# Fitting a minibinder to a spermidine/putrescine-binding protein

The surface this binder covers is a largely hydrophobic patch, rich in aromatic side chains and bordered by loops. It belongs to the spermidine/putrescine-binding periplasmic protein of Tropicibacter naphthalenivorans. All structures and binding effects described here come from computation rather than measurement.

Target sequence: MLNEKYTAMIRNDGYFAELTPDNVPNMADVIEPAVLKGNTAVTGMLAPLVIAYGTDLVSEPPKGWADLWDERFTGQLGLYKITNSAATMMAMWAGEHFGSGRDDIETAVAKFKELGPFPQIGYSAQLTPLLSQGQVAVAPIDLGEVKAMQEAGIPIDYVVPEEGMLVFDHSFSVFENSADKRLGFDYINFALSPEIQLSMAENWLIAPTNKTVELPEELQKWPL

Starting binder, 91 residues: MSIASNINKKIKEVKELAKEIKDENALEEMAEFVASVLNTFGSKVYEIYVEEKDGEYYLHVKVESDYFDENEIQMLILLAIMGFQYLLKNR

Backbone model:
């Protein structure tokens, strides 16, 4: 699923330049679902969002997103502020699951109010210490952050939610009236390059959108 | 490793490469390149510079964006630095 937050935010600023193999050579190798809006946007990053939990603190892990509303997690949740894209994706999920659809913001807000109190977290650097110190026991977080915490010896694991992972996708566009369209094209081409796509997968478990990238065996254990 | 830690690591790599090719302005050029990328993607950069302290490198950025949160800005910066490093290696 594409990240609708980015698409909605830039859609109203005018028109975008066409992204073609002539101006962005690596567009030739991008999977079809990542090419958007008549070749005016391309998804360069697919970052899975999962539920992390402290293995020392949680004996029965959550099974899915809906389990976050289980009262056994009261006071133990780490949730991003609504200005964070992960929180926006969770709100759209909550509107769909509990309400009338992805745009049912009223239902989503009401459901998140049921989860309080919890720390106000703007970004992952604020969340990671809370999980590692045990101040929160359960949190939605990027899969790559779980890998980083495990490598640091933190007693943390994750579940793939039974309703499915939310995937944070980052799409690139170049404004037709940009002062430096060549820089925009070159940046996107670099971000889509096999070397960068592989590096993002290896370092942060960001799934490639370049179909020529083959993930090494060590990454096959992760839900990419 | 956090995005912020990776940013600092890449700045150090750019500095080391700059020494090898004798480009004493490379960190300023890198900062300007990062600002150009952020501006190209709809952010407004008010201040950007590199600080060296005790052998470590830090990028200071004052930026306003209607489109990106703090994590997204950090990732854009990291990829821009990696892109600059690639360009520097291929001069």
């Amino acid at each position: 699923m594409l990240n609708e937050k980015y698409t909605a935010m830039i859609r109203n600023d005018g028109y975008f330049a066409e992204l073609t193999p002539d101006n962005v050579p690596n567009m030739a190798d991008v999977i079809e679902p990542a090419v958007l809006k008549g070749n005016t946007a391309v998804t360069g990053m697919l970052a899975p969002l999962v539920i992390a939990y402290g293995t020392d603190l949680v004996s029965e892990p959550p099974k899915g997103w809906a389990d976050l509303w289980d009262e056994r997690f009261t006071g133990q949740l780490g949730l991003y502020k609504i200005t964070n894209s992960a929180a926006t994706m969770m709100a759209m999920w909550a509107g769909e699951h509990f309400g009338s659809g992805r745009d049912d913001i009223e239902t989503a807000v009401a459901k998140f109010k049921e989860l309080g109190p919890f720390p106000q977290i703007g970004y992952s650097a604020q969340l990671t210490p809370l999980l590692s110190q045990g101040q929160v026991a359960v949190a939605p977080i990027d899969l790559g952050e779980v890998k980083a915490m495990q490598e640091a010896g933190i007693p943390i694991d994750y579940v793939v939610p039974e309703e499915g992972m939310l995937v944070f996708d980052h799409s690139f566009s170049v404004f037709e009236n940009s002062a430096d369209k060549r820089l925009g094209f070159d940046y996107i081409n670099f971000a889509l390059s096999p070397e960068i796509q592989l590096s993002m997968a290896e370092n942060w478990l960001i799934a490639p959108t370049n179909k020529t990238v083959e993930l090494p065996e060590e990454l096959q254990k992760w839900p990419l | 490793m956090s995005i912020a830690s990776n940013i600092n690591k890449k700045i150090k790599e750019v500095k080391e490469l700059a020494k090898e090719i004798k480009d004493e302005n490379a960190l300023e050029e890198m900062a300007e390149f990062v600002a150009s990328v952020l501006n190209t993607f709809g952010s407004k950069v008010y201040e950007i510079y590199v600080e060296e302290k005790d052998g470590e490198y830090y990028l200071h950025v004052k930026v306003e964006s209607d489109y990106f949160d703090e994590n997204e800005i950090q990732m854009l910066i990291l990829l821009a630095i990696m892109g600059f490093q690639y360009l520097l290696k291929n001069r």

At the start, the binder's second helix lays F33, V37 and F41 across target L183, G184, Y187 and I188. Its third helix meets target M45, Y187, F190 and W204. Each candidate is built on and compared with the baseline, the best design so far.

## A4Y

Q: Binder A4, in the first strand, has no stable contact with the target. Does A4Y favour or disfavour binding?

A: It is predicted to do neither, and the baseline stays. The tyrosine meets target Y123, and binder D69 reaches target N84, but these contacts at the rim seem to add little.

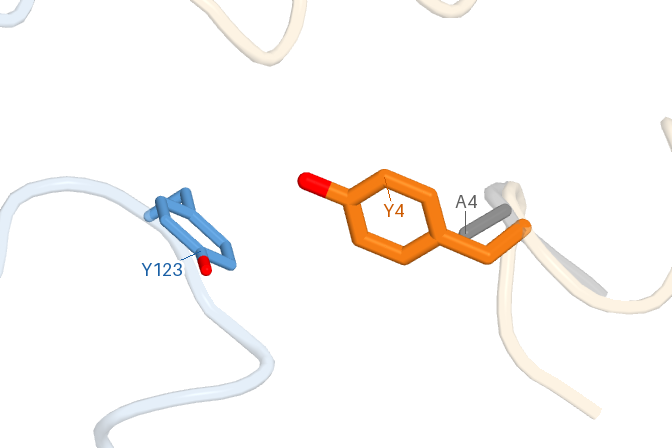
A4Y beside target Y123, with the old side chain gray, the new one orange and target residues blue. Dashes in these pictures mark polar contacts in a single prediction; the text counts only contacts that most of the models share.

## L79I and A80L

Q: In the third helix, binder L79 rests on target Y187, which A80 only grazes. With L79I and A80L, is binding tighter, looser or the same?

A: Looser, by prediction, so both are dropped. The candidate cannot be placed on the target with confidence, leaving its contacts unknown. A branch close to the backbone at 79 or extra bulk at 80 could disturb the fit, but neither is tested alone.

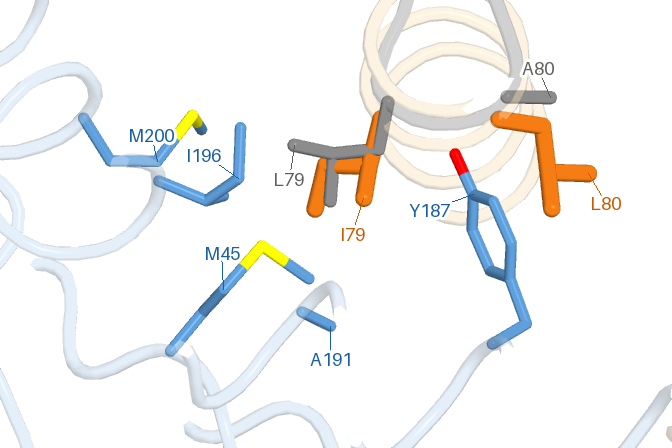
L79I and A80L with target M45, Y187, A191, I196 and M200.

## Y86A

Q: Binder Y86, late in the third helix, lies against target F190. Does Y86A improve, impair or maintain binding?

A: It likely maintains predicted binding, and the baseline keeps Y86. Alanine still touches F190, which suggests that the large ring is dispensable.

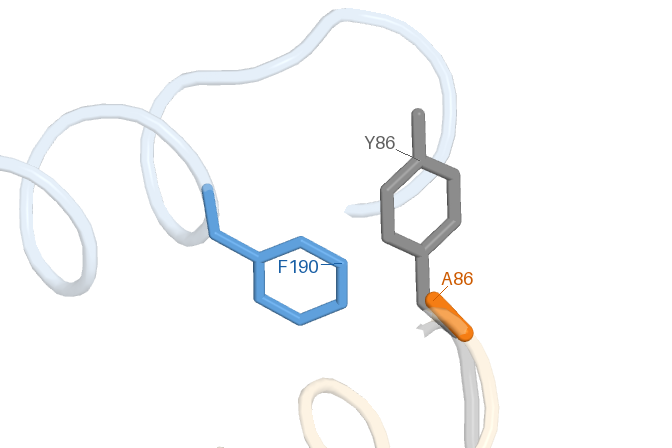
Y86A next to target F190.

## E13D and F68Y

Q: Neither binder E13, in the first helix, nor F68, in a loop, touches the target consistently. Is the candidate with E13D and F68Y a downgrade?

A: No, it is a predicted upgrade and becomes the baseline. D13 stays clear of the target, while Y68 hydrogen-bonds to the backbone of target S171. Binder D69 also gains a hydrogen bond to target S85, and binder L76 meets target F172. The added hydroxyl may help seat the loop, though the two mutations are never separated.

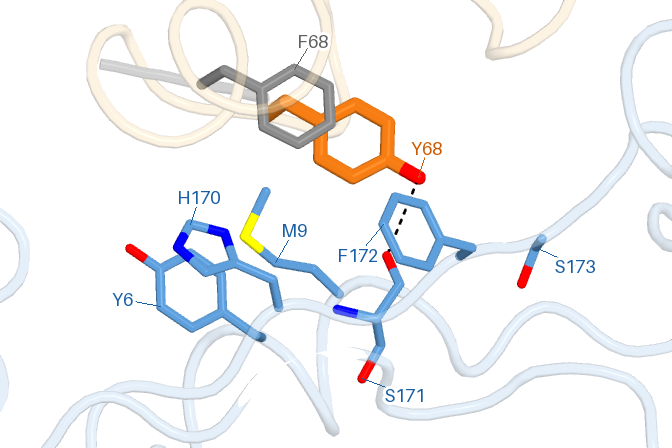
F68Y among target Y6, M9, H170, S171, F172 and S173.

## G83M

Q: Binder G83, in the third helix, just brushes target F190. Does G83M favour or disfavour binding?

A: It is predicted to favour binding strongly, and it joins E13D and F68Y in the baseline. Methionine lies against target D186, Y187 and F190. Its flexible, nonpolar chain probably fills space that glycine leaves empty, and it also suits a helix better.

Binder Y67 now reaches target I10, and binder M82 reaches target I196. The gain comes even though binder N6 leaves target W204 and the hydrogen bond from Y68 disappears.

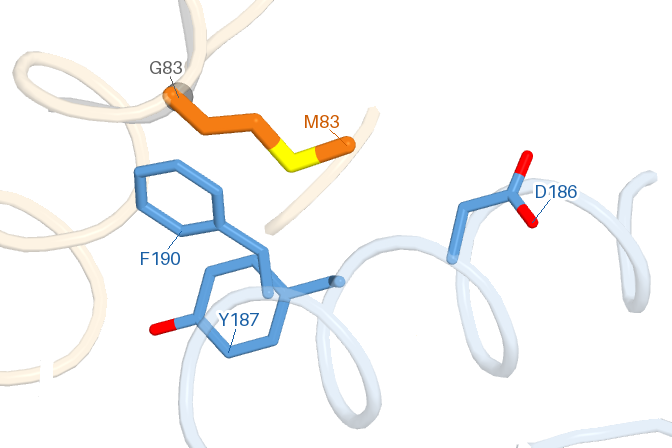
G83M with target D186, Y187 and F190.

## A4Y on the current baseline

Q: Binder A4 still makes no lasting contact from its strand. Does A4Y now make binding tighter, looser or the same?

A: About the same in the model, so it is not kept. The ring again finds target Y123, while binder M82 loses target I196. On either baseline, this aromatic pairing brings no clear benefit.

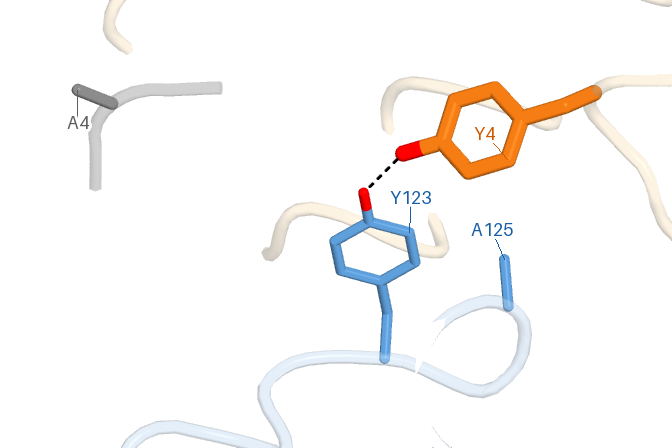
A4Y near target Y123 and A125, with the old binder laid onto the new pose.

## S2I and I11N

Q: Binder S2 and I11 sit in loops, without regular target contacts. Do S2I and I11N together improve, impair or maintain binding?

A: They are expected to maintain it, and neither is adopted. I2 skims target Y123 and N11 stays away, so both probably remain largely exposed. Binder E70 gains a salt bridge to target K81, while binder Y67 loses target I10.

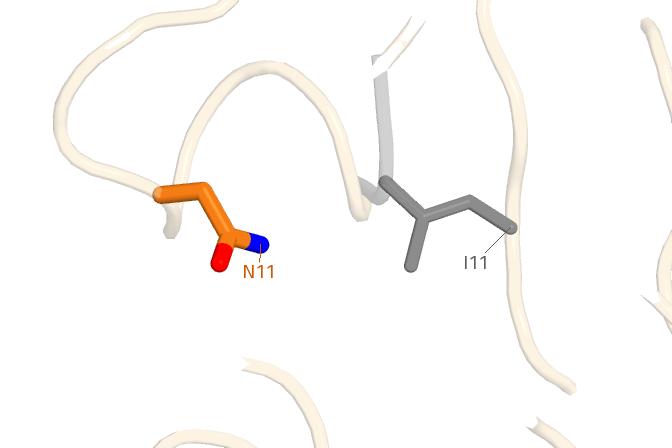
I11N, with the old binder laid onto the new pose and no target residue close enough to draw.

## I11N

Q: Binder I11 has no settled contact from its loop. Is I11N by itself a downgrade?

A: No, the prediction is essentially a lateral move, and I11 stays. The asparagine lightly touches target N203 and W204. Binder K10 forms a salt bridge to target E145 and a backbone hydrogen bond to W204, which binder M75 also meets. Why these additions bring no gain is unclear.

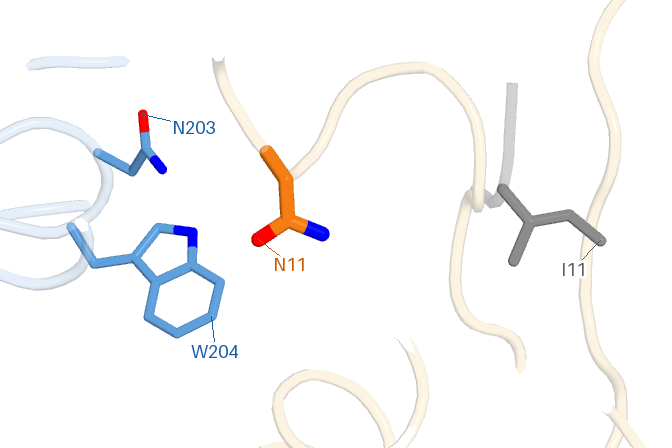
I11N near target N203 and W204, with the old binder laid onto the new pose.

## M75K

Q: Binder M75, in the third helix, nestles against target M45 and I206. Does M75K favour or disfavour binding?

A: It is predicted to disfavour binding and is discarded. Lysine keeps both contacts and adds a salt bridge to target D142. Pulling a charge out of water and into nonpolar surroundings probably costs more than that bridge repays.

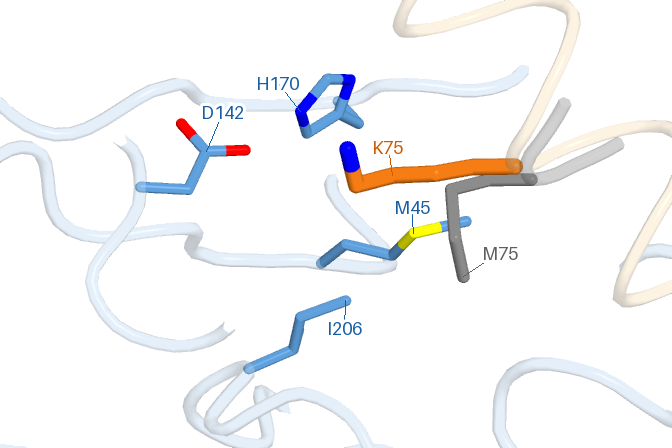
M75K among target M45, D142, H170 and I206.

## L78I

Q: Binder L78, in the third helix, leans on target W204. Is binding with L78I tighter, looser or the same?

A: The same, as modelled, so L78 remains. Isoleucine keeps the contact, suggesting that the broad tryptophan ring accepts either shape. Binder M75 also reaches W204, and binder E72 meets target F168.

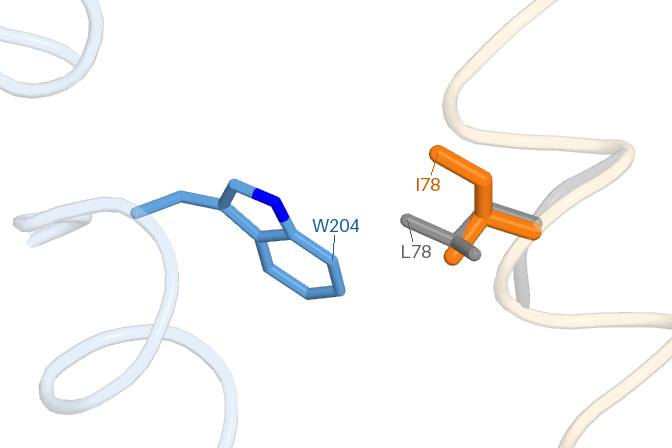
L78I against target W204.

## I11N and Q74E

Q: Binder I11 has no firm contact from its loop, and Q74, in the third helix, grazes target Y123. Do I11N and Q74E improve, impair or maintain binding?

A: They likely maintain predicted binding, and the baseline stands. N11 brushes target W204 and E74 settles against Y123. Binder I3 also touches Y123, binder A4 makes a backbone hydrogen bond to it, and binder K10 pairs with target E145. These peripheral contacts may be too exposed to count for much.

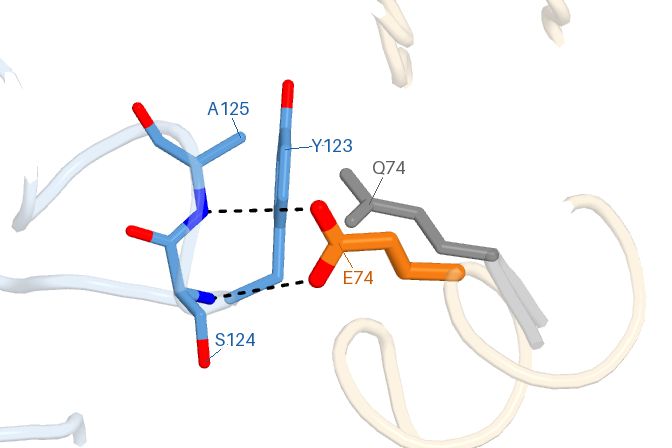
Q74E beside target Y123, S124 and A125.

## D69Y and E70I

Q: Binder D69, in a loop, touches target N84 and hydrogen-bonds to target S85, including its backbone. Binder E70, at the start of the third helix, contacts target Y123. Is the candidate with D69Y and E70I a downgrade?

A: No, it is a sideways step in predicted binding and is not carried forward. Y69 spreads over target N3, T83, N84, S85 and F168, and hydrogen-bonds to target T88. I70 lies against T83, their backbones hydrogen-bonded. Binder N71 takes over the bonds to S85, binder N6 regains target W204, and binder M82 loses target I196. The loop seems to trade one workable arrangement for another.

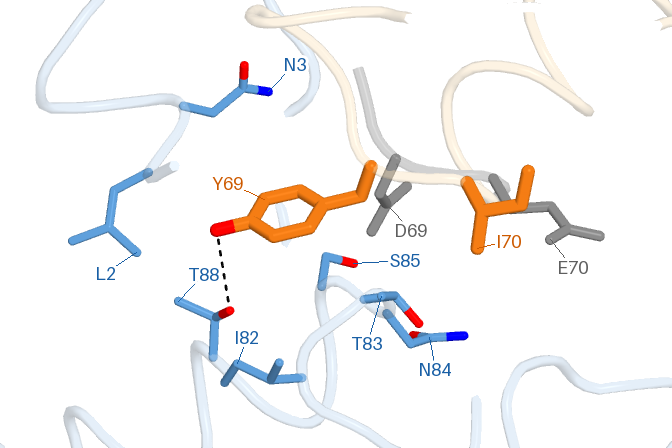
D69Y and E70I with target L2, N3, I82, T83, N84, S85 and T88.

## M82I

Q: From the third helix, binder M82 reaches target F190, I196 and W204. Does M82I favour or disfavour binding?

A: Neither, according to the prediction, and M82 is retained. The shorter isoleucine holds only F190, so methionine's extra reach appears to contribute little.

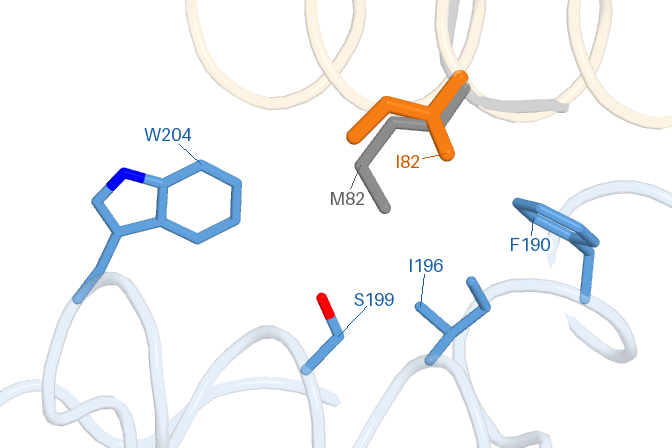
M82I with target F190, I196, S199 and W204.

## Y68L and L76I

Q: Binder Y68, in its loop, lightly touches target M1, S171, F172 and S173. Binder L76, in the third helix, sits against target F172 and Y187, with a backbone hydrogen bond to the latter. Do Y68L and L76I make binding tighter, looser or the same?

A: Looser in the model, and both are set aside. L68 only skims target Y6. I76 keeps the hydrogen bond but no longer fits against either ring, and binder M82 loses target I196. Isoleucine's different branching is a plausible cause, although losing the ring at 68 may also matter.

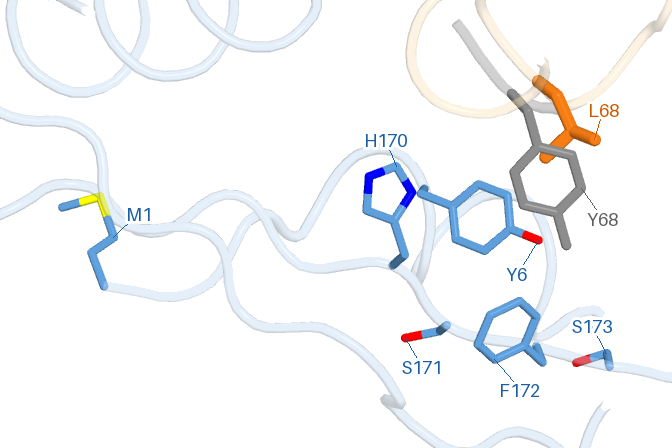
Y68L near target M1, Y6, H170, S171, F172 and S173.

## F33Y and Y67F

Q: Binder F33, in the second helix, touches target L183. Binder Y67, in a loop, lies against target I10 and F175 and hydrogen-bonds to target Y15. Do F33Y and Y67F improve, impair or maintain binding?

A: They likely impair predicted binding, so the baseline holds. Y33 still touches L183. F67 keeps I10 and F175 and adds target L2, but has no hydroxyl for Y15. Binder N6 and M75 gain target W204, binder E72 hydrogen-bonds to target H170, and binder M82 loses target I196. The missing bond to Y15 could explain the decline, as could a new hydroxyl beside the nonpolar L183.

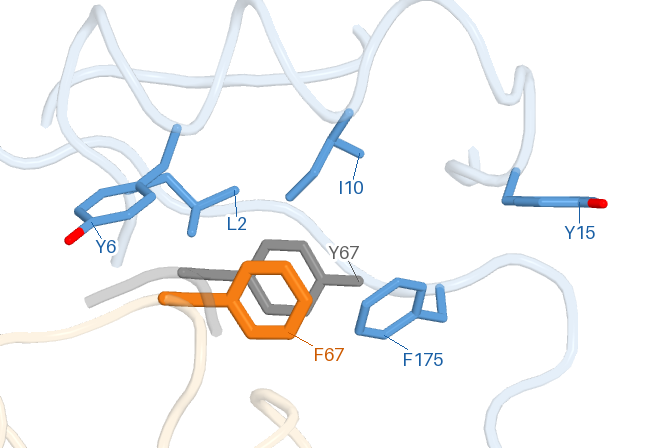
Y67F among target L2, Y6, I10, Y15 and F175.

## T40L and F41R

Q: In the second helix, binder T40 skims target F175, S178, D180, L183 and G184. Binder F41 is tucked against target F172, S173, G184, Y187 and I188. Is the candidate with T40L and F41R a downgrade?

A: Yes, a large predicted downgrade, and it is not kept. L40 meets D180 and L183. R41 touches F172 and hydrogen-bonds to the backbone of S173, but gives up G184, Y187 and I188. Binder V37 loses L183, while binder L79 gains F172. Replacing a well-enclosed ring with a charged chain is the likeliest cause, though T40L may contribute.

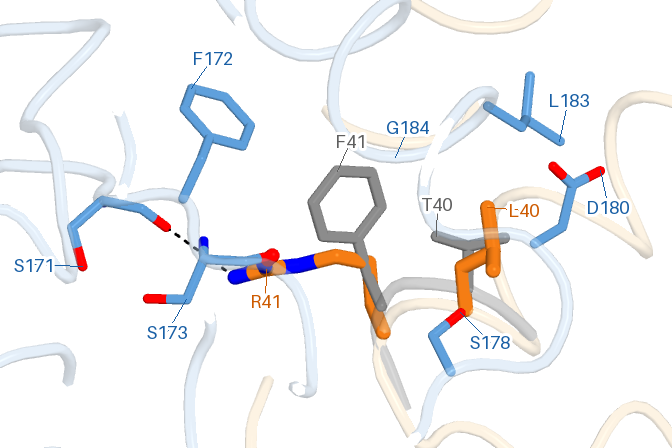
F41R and T40L with target S171, F172, S173, S178, D180, L183 and G184.

## The final design

The best design carries E13D, F68Y and G83M. It is predicted to bind far better than the start, and its modelled interface is confident.

Final sequence: MSIASNINKKIKDVKELAKEIKDENALEEMAEFVASVLNTFGSKVYEIYVEEKDGEYYLHVKVESDYYDENEIQMLILLAIMMFQYLLKNR

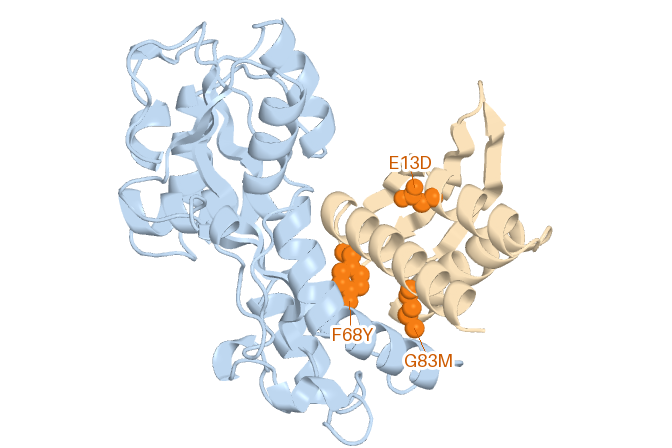
The whole final complex, with the target pale blue, the binder pale orange and side chains that differ from the start as orange spheres.

## What this target wants

The predictions favour close nonpolar packing around target Y187 and its neighbours F172, L183 and F190. The clearest gain comes from methionine at binder position 83. They also favour keeping an uncharged methionine at 75, against target M45 and I206.

Evidence from paired mutations is less certain. It supports an aromatic F41, leucines at 76 and 79, a small A80, and F33 beside V37 over target L183. In the binder's loop it supports tyrosines at 67 and 68, with Y67 hydrogen-bonded to target Y15.

Binder positions 78 and 82 tolerate isoleucine, and 86 tolerates alanine. Extra contacts at the rim, around target Y123 and T83, bring no predicted gain. The models argue against placing a charge in the nonpolar core, even when it finds a partner, and against assuming that isoleucine can stand in for leucine beside target Y187.